Substitutions in a minibinder against an Alistipes N-acetyltransferase

How does a small protein grip a surface where oily side chains lie among charged ones? This site on an N-acetyltransferase from Alistipes mixes proline, valine, leucine and phenylalanine with arginine and glutamate. A binder has to cover the nonpolar groups while leaving each charge either water or a partner.

Target sequence: METLTYRRFLSTADAGWAAAYRLYEASFPPCERRSERDYDAALADGRLHAESVWDGDLFVGLVFWWLADEGYAYLEHLAVEPVLRGHNYGARILHDLCRRAGRVILEIDPPEDEISRRRRGFYERNGFVYNEYDYIHPSYLRPPQPHRLMVMSYPEAISPAEFEAFRTFARGVAVEYTGR

Starting minibinder, 68 residues: MTIEEMYEIIIALARRNPEVRDIAMEFIYEKNGLKYEGYFYPGDPDIKDFSDDDLEELYNILMAFLAQ

Here is the predicted structure of the unmutated complex.
């Protein structure tokens, strides 16, 4: 069984970017994603790891994450080609990120309906812990439409101090690289 | 035609045709009691949860769509 390979983008002109961005647009509503123009600036930031995911020569997904100064990965966007899912790519990509980074923090919708509870369950089955902090994300819209999200972390819950650092970092990169 | 052949045809069509992809996703979500709102997330229902009957039903829906 071949392992997945990850190809990091440094520019929207890089080979494979157009295919990855099409999946990105198909996977996230406008309030949850950056424009391609915003990525012109964001990809120049050495902290951003915007990766396409490959199974041999087959493009299967994307994983966009930030390396925070505190040494954890902020998983911002994870998407898999919808019709290729018979190979559990979402969980495999997530496992690989957890192994590479050691610590991963991400956001989910509040688990208040069946689909959001299912998504929480996916992360819990993959070793993530649900944290009950009050967290407001500014959105990727202009004008901003702040909304509540919940924070999950691997391999363990984060302390209040760790949460405040995460909140500052995640909101900071969202604001800095939106609307450019 | 075998179930495996139907599966491979569905995958090939959905990769090349966004309308086919959306029809397949709507079907997948409906079979799990959910609404497809245009966006797929990891952990959402997928085709691996299908019985052979579900897969055949989806295949027939797609063929009827393409015959229009």
């Amino acid at each position: 069984m071949e392992t997945l390979t990850y190809r990091r983008f440094l520019s929207t002109a890089d080979a494979g970017w157009a295919a990855a961005y099409r999946l990105y647009e198909a996977s996230f509503p406008p309030c949850e994603r950056r424009s391609e123009r915003d990525y012109d600036a964001a990809l120049a930031d050495g902290r951003l790891h915007a990766e396409s995911v490959w199974d041999g020569d087959l493009f299967v997904g994307l994983v966009f994450w930030w390396l925070a100064d505190e040494g954890y990965a902020y998983l911002e966007h994870l998407a898999v080609e919808p019709v290729l899912r018979g190979h559990n790519y979402g969980a495999r990509i997530l496992h690989d990120l957890c192994r590479r980074a050691g610590r991963v923090i991400l956001e989910i919708d509040p688990p208040e309906d069946e689909i959001s509870r299912r998504r929480r369950g996916f992360y819990e089955r993959n070793g993530f812990v649900y944290n009950e902090y009050d967290y407001i994300h500014p959105s990727y819209l202009r004008p901003p439409q702040p909304h509540r999200l919940m924070v999950m972390s691997y391999p363990e819950a984060i302390s209040p101090a760790e949460f405040e650092a995460f909140r500052t970092f995640a909101r900071g990169v969202a604001v800095e690289y939106t609307g450019r | 035609m075998t179930i495996e052949e139907m599966y491979e045809i569905i995958i090939a069509l959905a990769r090349r045709n966004p309308e086919v992809r959306d029809i397949a996703m709507e079907f997948i979500y409906e079979k799990n009691g959910l609404k497809y709102e245009g966006y797929f997330y990891p952990g959402d229902p997928d085709i691996k949860d299908f019985s052979d009957d579900d897969l055949e039903e989806l295949y027939n829906i797609l063929m009827a769509f393409l015959a229009q």

All structures here are computed, and each effect comes from comparing predicted interfaces, with nothing measured.

At the start, the binder's first two helices rest against the target loop from P82 to R85. A long binder loop reaches the target's A26 to P29, its L78, and its helix from E114 to F122. Substitutions are always in the binder, and each design is made from the best design so far, initially the starting one.

1. What does Y41P do to the interaction with the target? Result: It is predicted to loosen it. In the binder loop, Y41 lies against target F28 and R119 and hydrogen-bonds to target E32. With proline, the binder cannot be placed reliably. Proline restricts the backbone and lacks an amide hydrogen, which may disturb the loop's shape. The starting design stays.

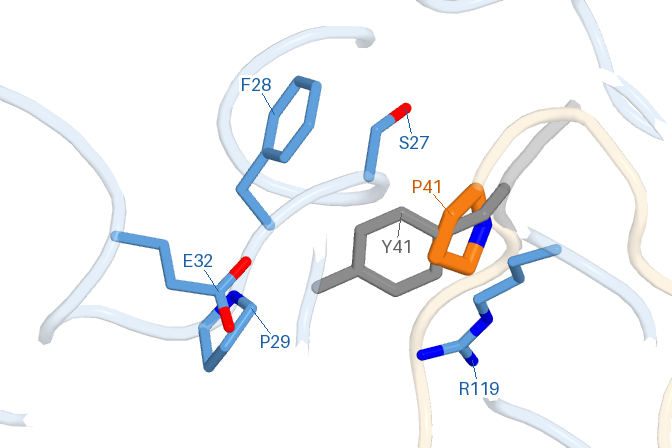
Y41P near target F28, E32 and R119, with the old side chain gray, the new one orange and target residues blue. Only one of the repeated predictions is pictured each time, with dashes for its possible hydrogen bonds; only those that persist from model to model count as bonds in the text.

2. Do Y7A and Y41A give the target a stronger partner? Result: Yes, a far stronger one in the prediction. In the first helix, Y7 only grazes target V83, whereas A7 meets target R85. A41 keeps the loop's contact with target R119 but gives up F28 and E32. Target R85 also leaves binder F40 and D46 and forms a salt bridge with binder E4. Smaller side chains may let the binder settle better, though neither substitution can be credited alone. Both are carried forward.

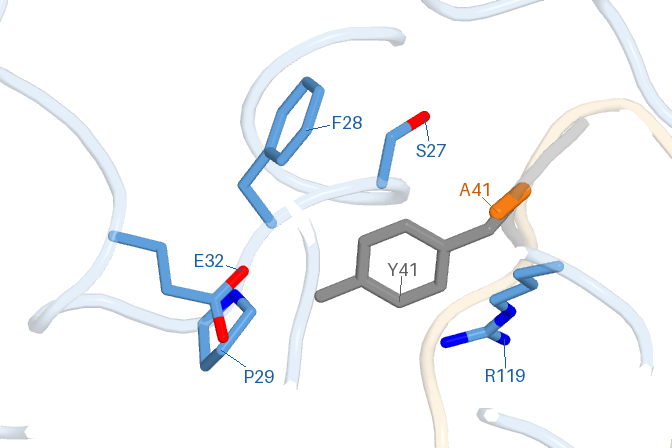
Y41A beside target F28, E32 and R119.

3. Does the G43N variant bind more tightly than the best design so far? Result: No, predicted binding is far weaker. Loop residue G43 lightly brushes target R118 and F122, and the variant has no dependable bound arrangement. Glycine may be needed for the tight space or the bend of the backbone, and it stays.

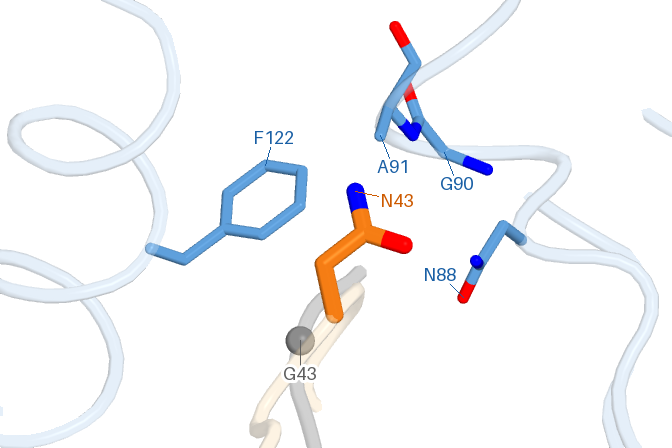
G43N laid onto the earlier design's pose, near target N88, G90, A91 and F122.

4. What do P42D and K48D do to the interaction? Result: They are predicted to loosen it greatly. In the binder loop, P42 nestles against target L78, V80 and F122, while K48 lies along target R85 and G86. The variant's placement is uncertain. A charge in that nonpolar patch is a plausible cause, but this pair cannot separate the two effects. Neither is kept.

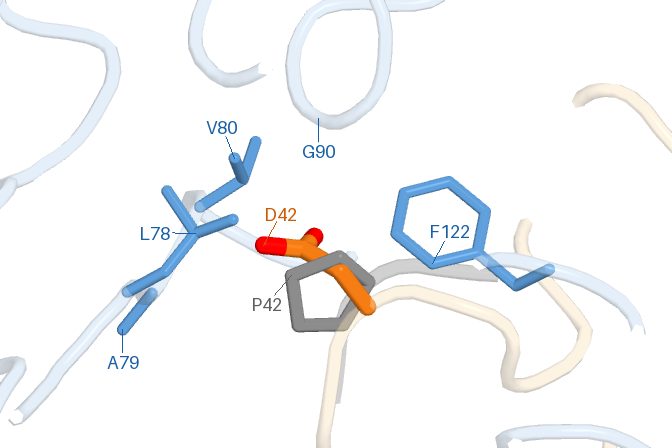
P42D among target L78, V80 and F122.

5. Do I28W and L34W make the binder a stronger partner? Result: No, a much weaker one is predicted. I28, in the second helix, has no consistent target contact, while loop residue L34 leans on target E114, I115 and R118. With both tryptophans, no trustworthy complex emerges. Their bulk may crowd the interface or the binder's own fold, and both are dropped.

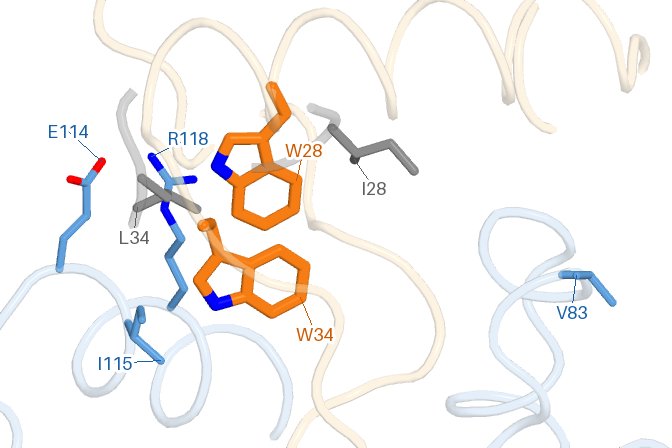
L34W and I28W with target V83, E114, I115 and R118.

6. Does the F50L variant bind the target more tightly? Result: Yes, it is predicted to bind more tightly. Neither phenylalanine nor leucine at this loop position makes lasting contact with the target, so the contacts do not explain the gain. F50L joins Y7A and Y41A in the best design so far.

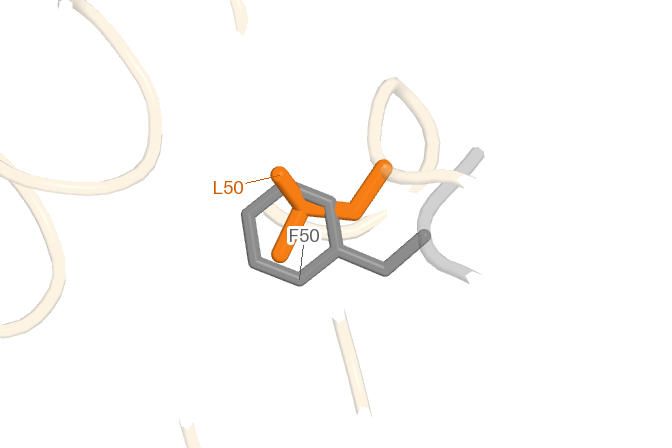
F50L, with no target residue close enough to be drawn.

7. How do I11V and A14W affect the interaction? Result: They loosen the modelled interaction sharply. On the first helix, I11 covers target V83, L84 and R85, and A14 sits against target V83. The variant cannot be positioned with confidence. Valine shortens one nonpolar side chain while tryptophan greatly enlarges the other, and either could spoil the fit. Neither is kept.

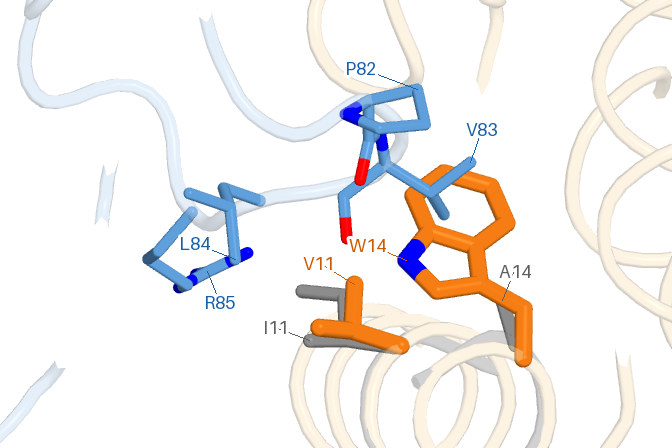
I11V and A14W laid onto the earlier design's pose, beside target P82 to R85.

8. Do R21M and F40Q give the target a stronger partner? Result: No, the computed partner is far weaker. R21 in the second helix and F40 in the loop both touch target P82. In the variant the binder shifts: M21 meets target L84, and Q40 only skims target P82 and V83. Binder I11 and A14 lose target V83, and binder Y39 loses target A26. The original pair may hold the binder in register around the target proline, and it stays.

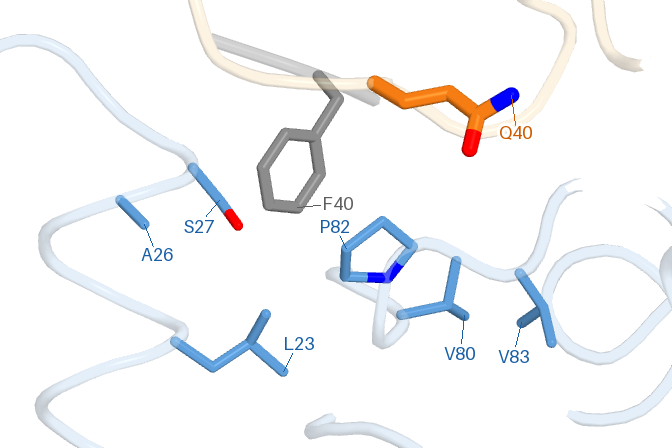
F40Q near target A26, S27, V80, P82 and V83.

9. Does the variant with E4R and P45F bind more tightly? Result: No, binding is expected to be far weaker. On the first helix, E4 forms a salt bridge with target R85, which R4 hardly reaches. In the loop, F45 touches target R118 just as P45 does. The lost charge pair or the loss of proline's rigidity could matter, but this design isolates neither. It is set aside.

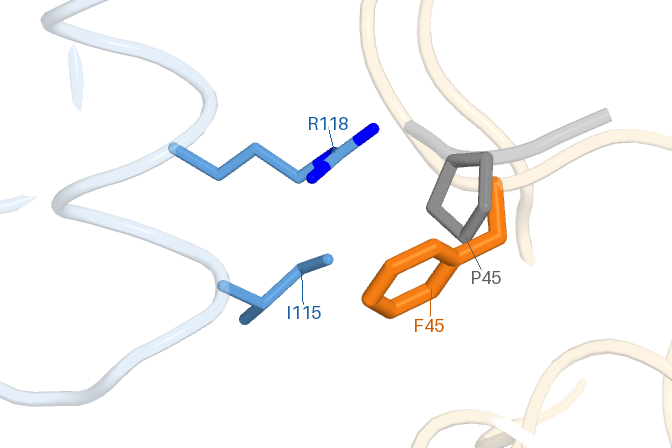
P45F beside target I115 and R118.

10. What do F40Q and P45Y do to the interaction? Result: They are predicted to loosen it greatly. Q40 still touches target P82, while Y45 keeps target R118, adds I115 and hydrogen-bonds to E114. Elsewhere, binder E4, M25 and L34 lose their respective contacts with target R85, V83 and E114. The new loop contacts may come at the expense of the wider fit. Neither substitution is kept.

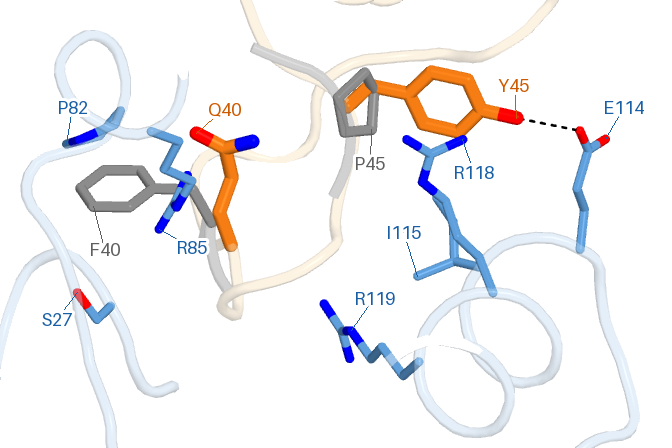
F40Q and P45Y with target P82, E114, I115 and R118.

11. Does G43I give the target a stronger partner? Result: No, a far weaker one in the prediction. In the best design so far, the G43 backbone hydrogen-bonds to target R118. Isoleucine instead meets target R119, F122 and Y123. Binder I47 gains target L84, but binder A41 loses target R119, P42 loses target F122, and the E4 salt bridge breaks. As asparagine also suggests, this turn seems to accommodate a side chain poorly. Glycine stays.

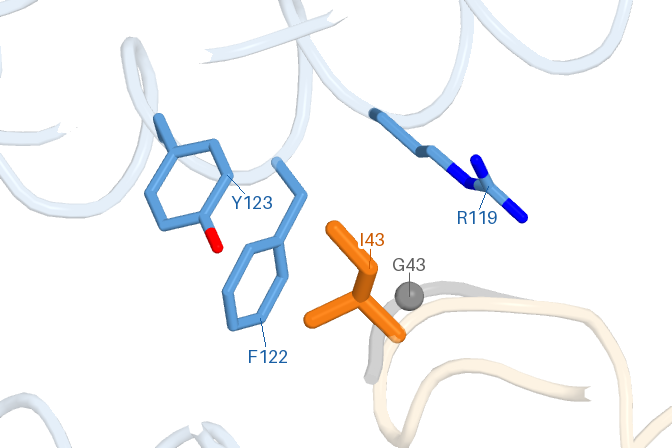
G43I beside target R119, F122 and Y123.

12. Does the P42D variant bind more tightly than the best design so far? Result: No, modelled binding is far weaker. P42 rests against target L78, A79, V80 and F122, and aspartate alone is enough to leave the binder without a reliable placement. A carboxylate probably pays heavily to shed water in this oily patch, and the loop also loses proline's stiffness. Proline stays.

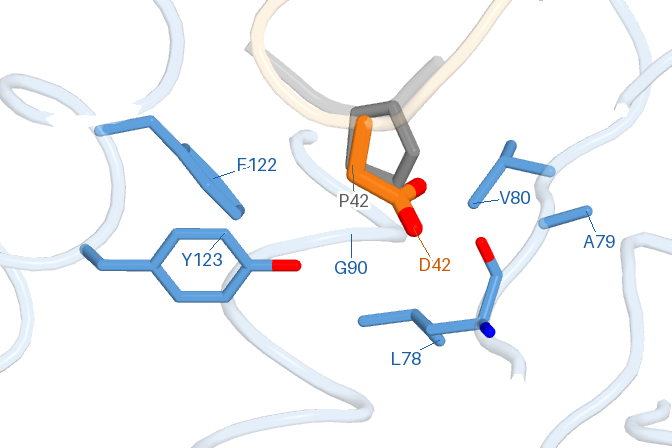
P42D with target L78, A79, V80 and F122.

13. What does I10W do to the interaction? Result: It loosens the predicted interaction considerably. On the first helix, I10 scarcely reaches target V83. Tryptophan makes fuller contact, but binder M25 loses its own contact with that valine. The large ring may displace the second helix's packing. Isoleucine stays.

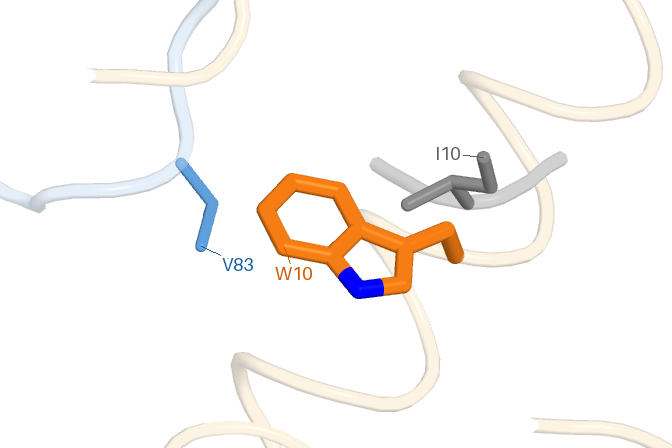
I10W beside target V83.

14. Does A14Y make the binder a stronger partner? Result: No, a much weaker one is predicted. A14 touches target V83, and tyrosine adds target P82. However, binder R21 loses that proline, and binder I11 and E4 both lose target R85. Bulk here may wedge the first helix out of position, which would also fit the design containing A14W. Alanine stays.

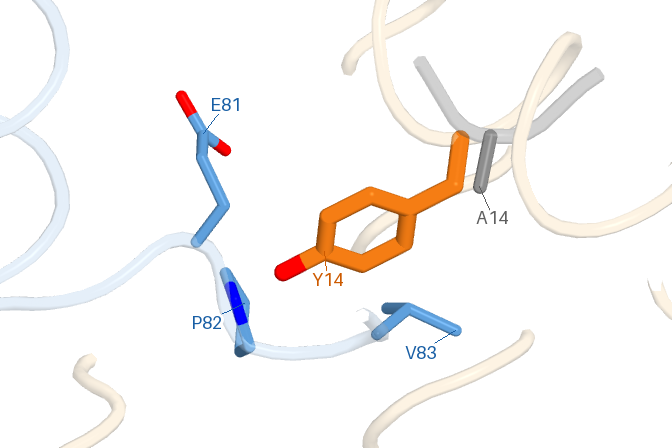
A14Y near target E81, P82 and V83.

15. Does the D44L variant bind the target more tightly? Result: No, computed binding is far weaker. Loop residue D44 lies against target I115 and forms a salt bridge with target R119. Leucine holds no steady contact, the binder shifts, and its E4 loses the bridge to target R85. The aspartate's charge pair probably helps anchor the loop, and D44 stays.

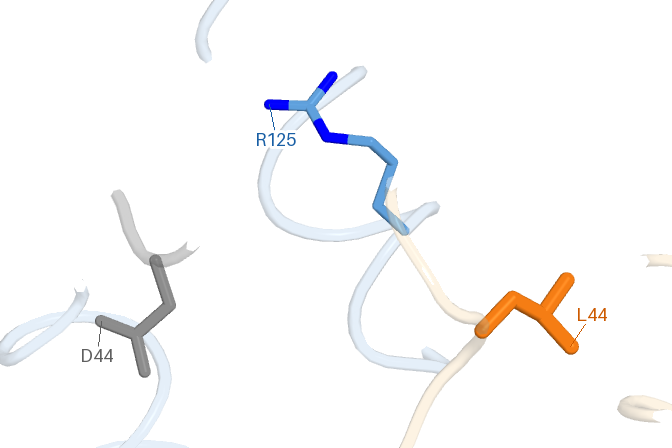
D44L near target R125, with the old binder laid onto the new pose.

16. What do E4R and I47L do to the interaction? Result: They are predicted to tighten it. R4 gives up the salt bridge with target R85. In the loop, I47 touches target V83, whereas L47 lies against target R85 and makes a backbone-to-backbone hydrogen bond with target L84. Binder A24, D46 and K48 gain target V83, L84 and R85 respectively, while binder I11 loses target V83 and R85. Closer pairing of the two loops may outweigh the losses, though neither substitution is tested alone. Both are kept.

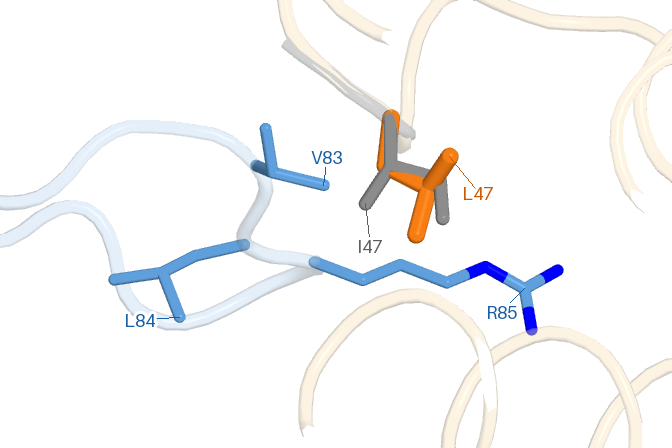
I47L beside target V83, L84 and R85.

The best design overall carries E4R, Y7A, Y41A, I47L and F50L. It is predicted to bind far better than the start, and its interface is modelled with confidence.

Final sequence: MTIREMAEIIIALARRNPEVRDIAMEFIYEKNGLKYEGYFAPGDPDLKDLSDDDLEELYNILMAFLAQ

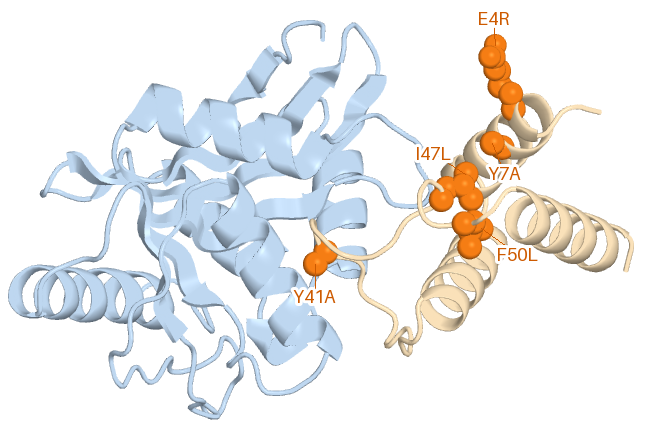
The whole final complex, with the target pale blue, the binder pale orange and side chains that differ from the start as orange spheres.

The predictions favor a binder loop with proline at 42 against target L78 and F122, glycine at 43 offering its backbone to target R118, and aspartate at 44 paired with target R119. Around these, the best design keeps aromatic Y39 on target A26 to P29, F40 on target V80 and P82, and nonpolar L34 and P45 on the target helix. Alanine at 41 and leucine at 47 are favored, each as part of a pair, and leucine at 50 helps without steady target contact.

On the binder's helices, the predictions favor modest nonpolar side chains such as I11, A14, A24 and M25 around target P82 to L84, with R21 against target P82 and R15 paired with target E81. A salt bridge from binder position 4 appears dispensable. They disfavor large aromatic rings at 10 or 14, proline at 41, a negative charge at 42, a side chain at 43 and a nonpolar replacement for the acid at 44.